Side-chain swaps in a minibinder against a YCII-related protein

The target was a bacterial YCII-related domain-containing protein.

Target sequence: MSVYLYRLIPPRPDFPAGMTPAEGAAMQSHFAYWTGQMNRGSVIVYGPVPDPKGTWGIAVLTVGDEAQARTICAGDPAVTANAGFSFELIAMPHAIVRGDTANAS

Starting binder: SELEEARRELERVIRRVERVIRRIERRIGELNSEERRRYRRRLRRRYRAFLELYREFKRRIERASNTEDVRFLIYMFTMLLMTLRMLFEAIEE

A model of the two together, with the target as the first chain:
Amino acid sequence: MSVYLYRLIPPRPDFPAGMTPAEGAAMQSHFAYWTGQMNRGSVIVYGPVPDPKGTWGIAVLTVGDEAQARTICAGDPAVTANAGFSFELIAMPHAIVRGDTANAS
Amino acid sequence: SELEEARRELERVIRRVERVIRRIERRIGELNSEERRRYRRRLRRRYRAFLELYREFKRRIERASNTEDVRFLIYMFTMLLMTLRMLFEAIEE
Repeated sequence: MSVYLYRLIPPRPDFPAGMTPAEGAAMQSHFAYWTGQMNRGSVIVYGPVPDPKGTWGIAVLTVGDEAQARTICAGDPAVTANAGFSFELIAMPHAIVRGDTANAS
Repeated sequence: SELEEARRELERVIRRVERVIRRIERRIGELNSEERRRYRRRLRRRYRAFLELYREFKRRIERASNTEDVRFLIYMFTMLLMTLRMLFEAIEE
């Protein structure tokens, strides 16, 4: 299993200011999508990151390889809505995950 | 239960949002003529948009009957909190 950081980039630095109905629907579908991924076991944690320079969203994935990670991330309704959201996918080759480290000794 | 824990967390984040709104309103009331003109030009539209979002998500609380709905509201109010803090700092500048 490999670990990846997904970072959802909002359409503008002051998001959610002036959030359109389309953007709001994308965010609600985005939330449901990652809840589903968590229930399937593909995600360790997901949620917003309060950053003084602008709140953004993350998900940390545990999947078989980068291709699987990219397929999952590309399927995010926030991205597919073409509402100005984008994403970054960053490998975490040295990630320490709860439970796995308890058995590694 | 998970629902009760999520509702308590939601209440905590809403209280933080409301505290920042009260600080913003107090500061707006203290602005002199030049500061108020700058606020109206640069920030007022954005602040009103945040207040509209706050009101919309407050209304959704009554319909949030499961953990997933409550957690989505926590997510949205958390986004509002940080954005409002940034706006407060912009008013101070």

All structures and outcomes here were computed rather than measured, so treat them as plausible but untested predictions.

The first step swapped the binder's phenylalanine 72 to leucine, and the result was a large predicted loss. On the binder's third helix, Phe72 had rested against the target's Met27, Gln28 and Phe31, and with leucine the binder could not be placed reliably. Leucine is hydrophobic too, so this helical patch probably needed the size or flat face of the ring.

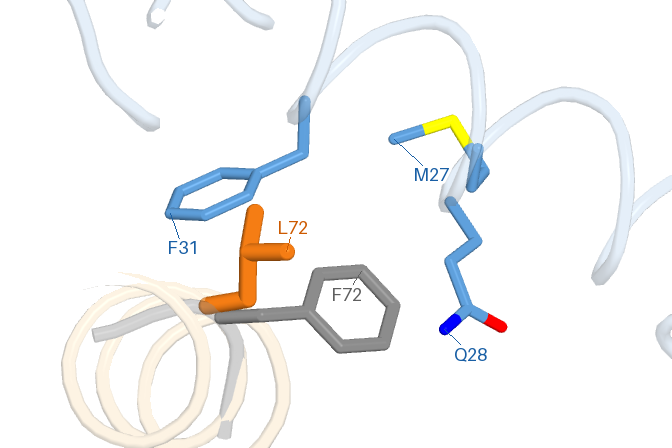
Phenylalanine 72 (gray) to leucine (orange), overlaid on the earlier pose, with target Met27, Gln28 and Phe31 in blue. Dashes in these pictures mark polar contacts in a single prediction; the text goes by what most predictions agree on, which may be fewer bonds.

Changing arginine 60 to leucine, on the second helix, was predicted to be harmless. Arginine had formed a hydrogen bond with the target's Gln28, while leucine found no lasting partner, which suggests that the bond contributed little. The starting sequence remained the working design.

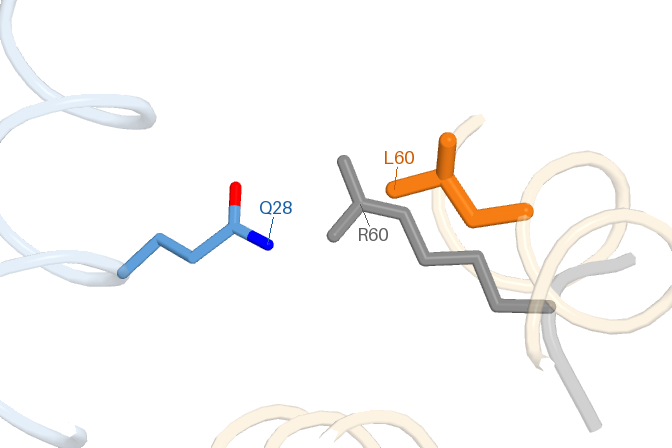
Arginine 60 to leucine, beside target Gln28.

The next step paired phenylalanine 50 to valine with phenylalanine 72 to alanine, and came out far behind in the prediction. Phe50 had covered the target's Pro16 and Ala17, so rings were removed from two separate patches, and no dependable binding arrangement emerged. The first step suggests that losing Phe72 could have been enough, but the two effects were not separated.

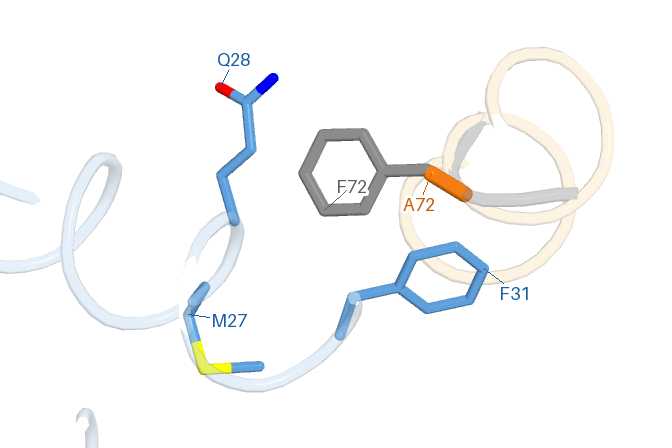
Phenylalanine 72 to alanine, overlaid on the earlier pose, with target Met27, Gln28 and Phe31.

Swapping methionine 79 to glutamine was predicted to diminish binding. From the third helix, methionine had reached the target's loop residues Phe15, Pro16 and Thr55, whereas the variant's placement was uncertain. Glutamine is similar in length, but its polar amide probably suited this largely nonpolar spot poorly.

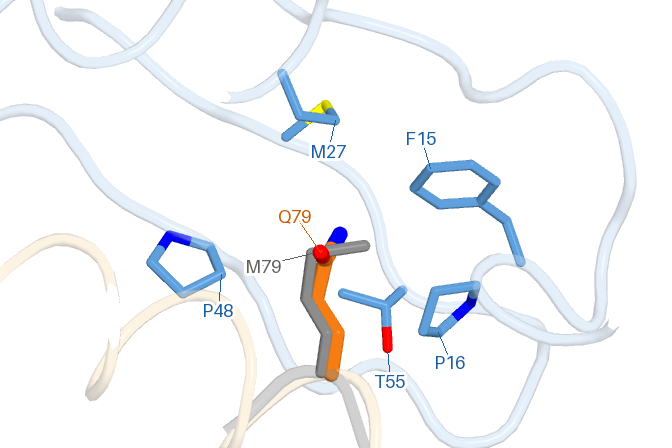
Methionine 79 to glutamine, among target Phe15, Pro16, Met27, Pro48 and Thr55.

Taking tyrosine 75 to methionine left the modelled interaction about as strong as before. This third-helix tyrosine had touched the target's Met27, Phe31, Gly47 and Pro48, of which methionine kept only Phe31. The binder's Met86 picked up the target's Pro50, perhaps in compensation. The swap was not kept.

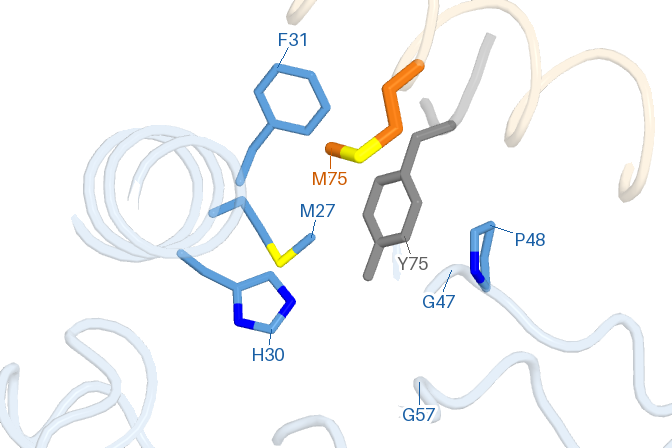
Tyrosine 75 to methionine, with target Met27, Phe31, Gly47 and Pro48.

Phenylalanine 72 to glutamate, together with methionine 82 to isoleucine, was predicted to be very harmful. Met82 had lain against the target's Pro50, and the variant had no convincing position on the target. A negative charge facing the target's Met27 and Phe31 would plausibly be costly, although the branched isoleucine may have contributed.

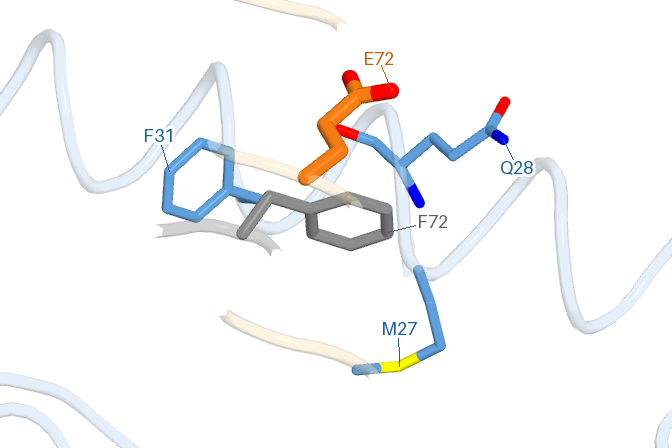
Phenylalanine 72 to glutamate, with target Met27, Gln28 and Phe31.

Arginine 46 to lysine, together with methionine 79 to leucine, gave a predicted gain. On the second helix, Lys46 still touched the target's Asp14 but lacked arginine's salt bridge. Leu79 kept the target's Pro16 and Thr55 while letting go of Phe15, and the binder's Met82 gained the target's Val49. Leucine may have offered a nonpolar surface with less flexibility than methionine, but neither swap was tried alone. Both entered the working design.

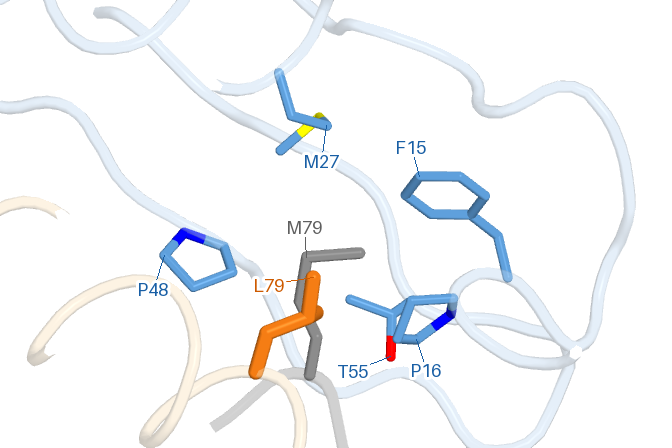
Methionine 79 to leucine, among target Phe15, Pro16, Met27, Pro48 and Thr55.

On that background, tyrosine 75 to alanine weakened the modelled interaction. Alanine still met the target's Phe31 but fell short of Met27 and Pro48. Elsewhere, the binder's Lys46, Met76 and Met82 lost the target's Asp14, Met19 and Pro48, respectively. Since methionine had been tolerated here, the position seemed to need some hydrophobic bulk.

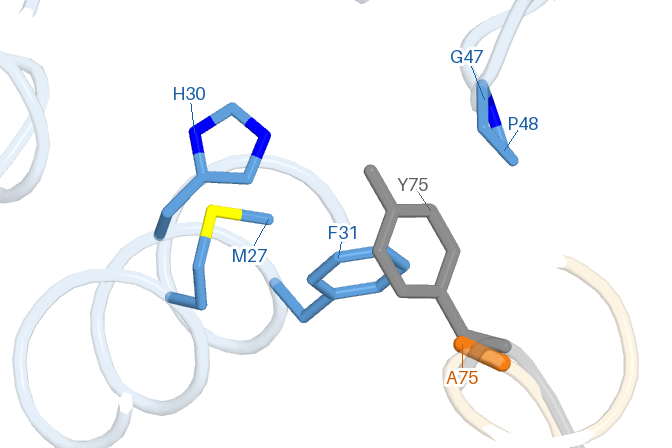
Tyrosine 75 to alanine, with target Met27, Phe31 and Pro48.

A swap of lysine 46 to tyrosine brought a large predicted loss. Lysine had sat against the target's Asp14, and with tyrosine the complex could not be modelled with confidence. A rigid, bulky ring may have fitted beside this loop less easily than a flexible polar chain.

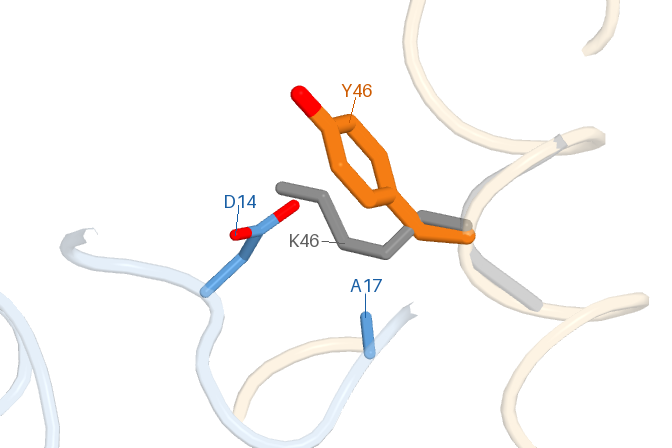
Lysine 46 to tyrosine, overlaid on the earlier pose, with target Asp14 and Ala17.

Changing tyrosine 75 to phenylalanine was predicted to boost binding. Both rings touched the target's Met27, Phe31 and Pro48, so the contacts alone did not explain the difference. One possibility is that tyrosine's hydroxyl was costly to bury among these nonpolar neighbors. Phe75 was carried forward.

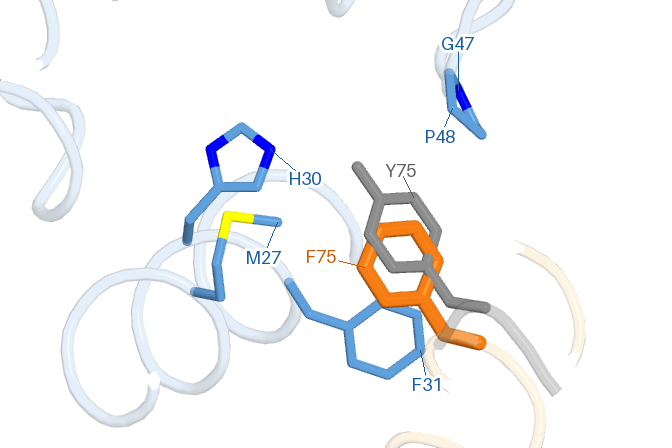
Tyrosine 75 to phenylalanine, with target Met27, Phe31 and Pro48.

With glutamate 68 to tyrosine, on the third helix, the modelled interaction got much weaker. Glutamate had only grazed the target's Ala32, while tyrosine settled against both Phe31 and Ala32. Those contacts did not account for the loss, a reminder that touching more of the target need not improve a design.

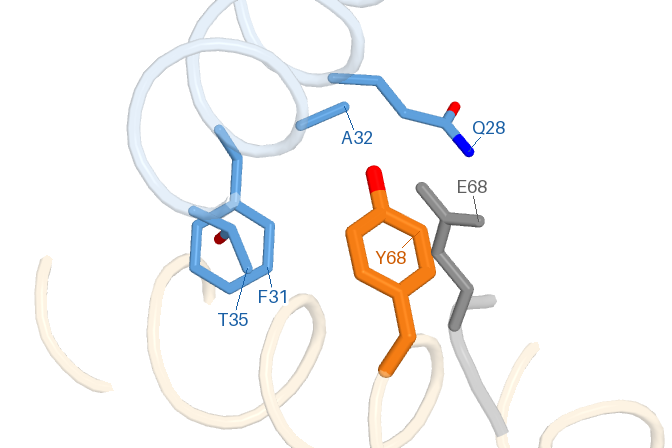
Glutamate 68 to tyrosine, near target Gln28, Phe31, Ala32 and Thr35.

Phenylalanine 50 to leucine came out ahead in the prediction. Leucine stayed on the target's Ala17 and gave up Pro16, which the binder's Thr83 now touched. The smaller side chain may have let this target loop sit more comfortably against the two binder helices. Leu50 joined the working design.

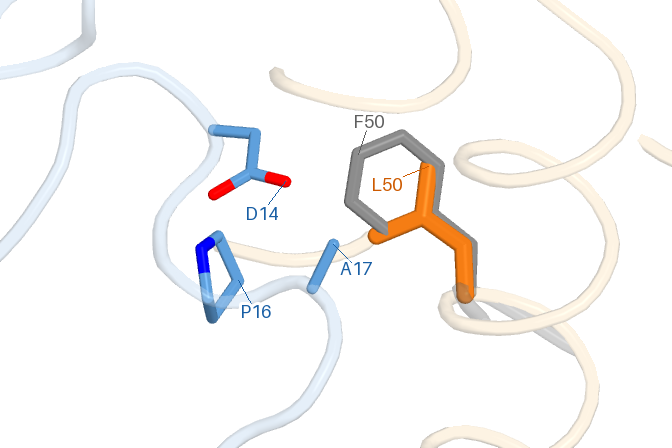
Phenylalanine 50 to leucine, beside target Asp14, Pro16 and Ala17.

Swapping threonine 83 to glycine was predicted to be harmful. Glycine hardly reached the target's Pro16, where threonine had rested, and the binder's Ala49, Phe72 and Leu79 lost the target's Ala17, Met27 and Pro16, respectively. A new salt bridge from binder Lys46 to target Asp14 and a contact from binder Met86 to target Gly54 did not make up for it. Besides removing a side chain, glycine may have loosened the third helix.

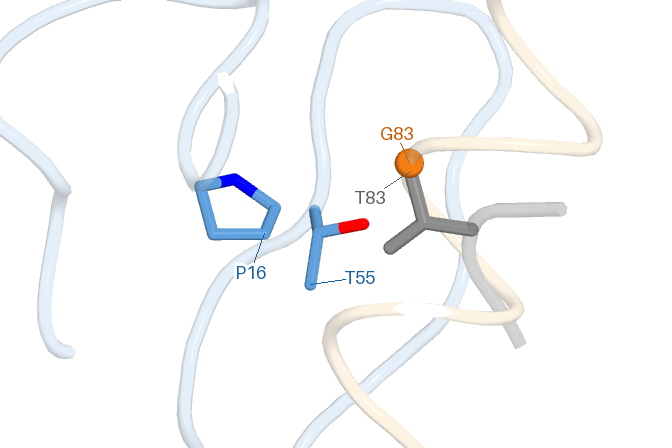
Threonine 83 to glycine, with target Pro16 and Thr55.

The following step combined leucine 79 to methionine with methionine 86 to glutamine, and it came out behind in the prediction. Met79 touched the target's Phe15 as well as Pro16. Further along the third helix, Gln86 traded methionine's packing against the target's Pro50 and Asp51 for a hydrogen bond to the Asp51 backbone. Such a bond competes with water and may not have repaid the lost packing, though either swap could have been responsible.

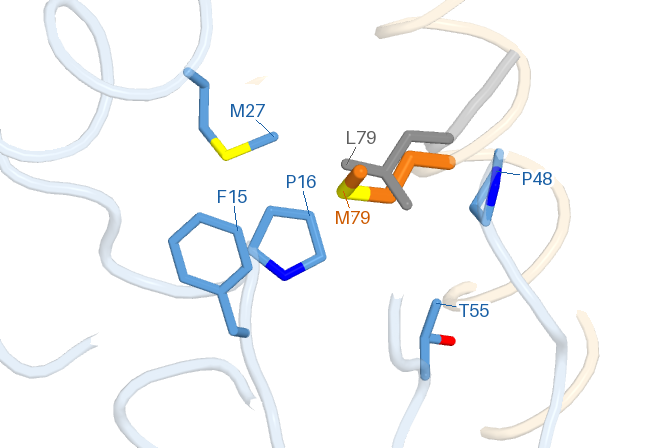
Leucine 79 to methionine, among target Phe15, Pro16, Met27, Pro48 and Thr55.

Lysine 46 to glutamine made essentially no difference to predicted binding. Glutamine leaned on the target's Asp14 as lysine had, implying that a positive charge was not essential there. The working design kept lysine.

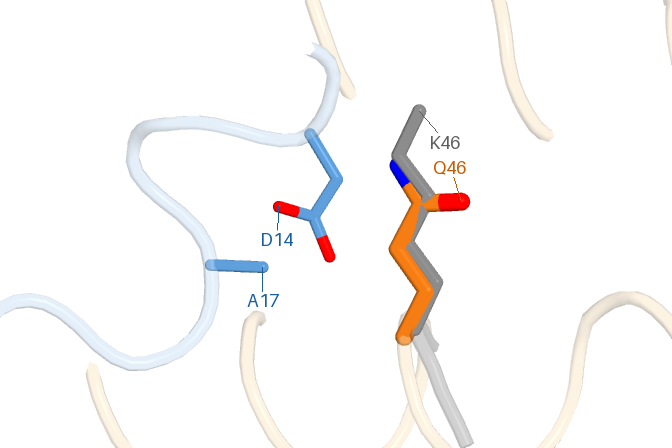
Lysine 46 to glutamine, beside target Asp14 and Ala17.

Combining phenylalanine 72 to leucine with phenylalanine 75 to tyrosine was predicted to diminish binding sharply. The two rings had shared the target's Met27 and Phe31, and the variant could not be positioned with any certainty. This agreed with the earlier single swaps, in which phenylalanine had fared better at each position.

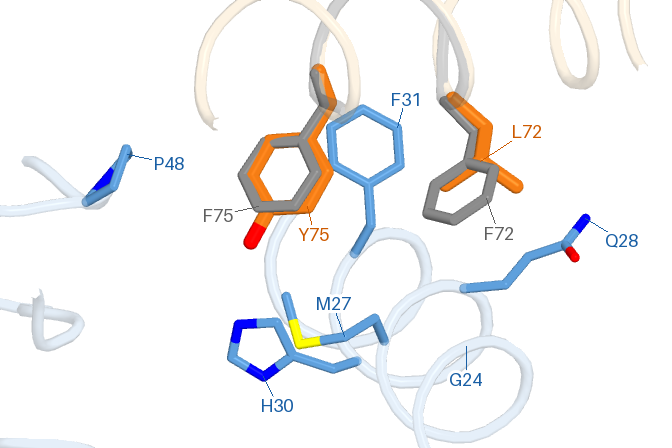
Phenylalanine 72 to leucine and phenylalanine 75 to tyrosine, overlaid on the earlier pose, with target Met27, Gln28, Phe31 and Pro48.

Phenylalanine 75 to isoleucine, with methionine 82 to phenylalanine, produced a large predicted loss. Ile75 kept the target's Phe31 but touched Pro48 in place of Met27. Met82 had stretched along the target's Pro48, Val49 and Pro50, whereas Phe82 met only Pro50, and the binder's Ala49 lost the target's Ala17. A stiff ring may have followed that stretch less well than methionine, but its effect could not be separated from the isoleucine's.

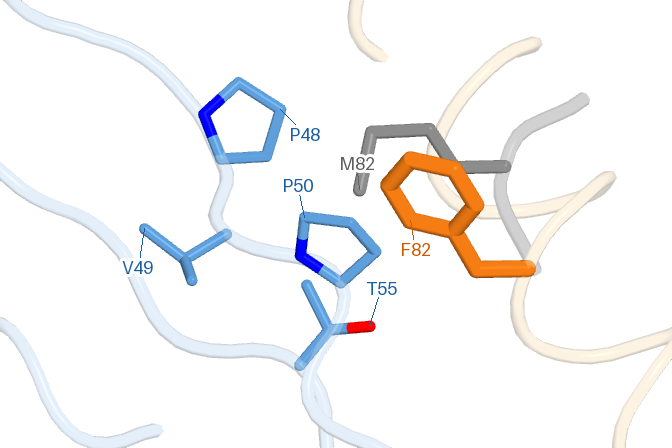
Methionine 82 to phenylalanine, with target Pro48, Val49, Pro50 and Thr55.

The best design overall therefore carried arginine 46 to lysine, phenylalanine 50 to leucine, tyrosine 75 to phenylalanine and methionine 79 to leucine. It came out far ahead of the start in the prediction, with a confidently modelled interface.

Final binder: SELEEARRELERVIRRVERVIRRIERRIGELNSEERRRYRRRLRRKYRALLELYREFKRRIERASNTEDVRFLIFMFTLLLMTLRMLFEAIEE

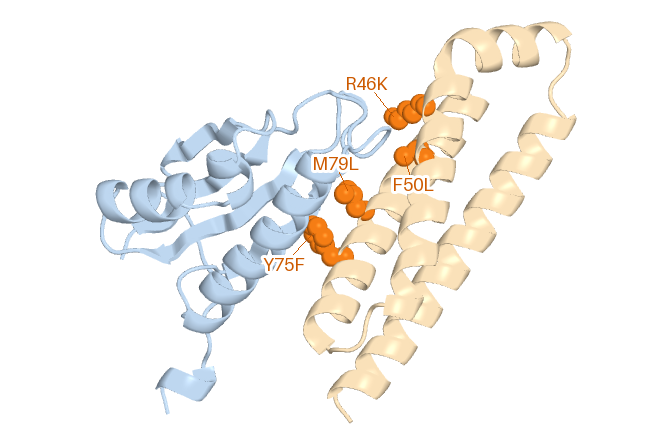
The whole final complex, with the target in pale blue, the binder in pale orange and the side chains that differ from the start as orange spheres.

For this target, the predictions favored a mostly hydrophobic face built from the binder's second and third helices. The clearest preference was for Phe72 against the target's Met27, Gln28 and Phe31, since every variant lacking it fell far behind. Beside it, binder position 75 did best with phenylalanine, while tyrosine and methionine were serviceable and alanine appeared too small.

At the target's loop around Pro16 and Ala17, the favored binder residues were Leu50, Thr83 and a nonpolar side chain at 79, where leucine's gain came jointly with Lys46. Position 46 accepted lysine or glutamine beside the target's Asp14 and did not appear to need a salt bridge. The binder's Met82 and Met86 covered the target from Pro48 to Asp51 and looked worth keeping, though they were only changed in paired swaps. Binder Leu53, Phe57 and Met76 all touched the target's Met19 but went untested.

The predictions argued against shrinking Phe72, putting a polar amide at 79 or glycine at 83, and placing tyrosine at 46 or 68. The predicted gains all came from conservative swaps that kept a side chain's general character while adjusting its size, shape or polarity.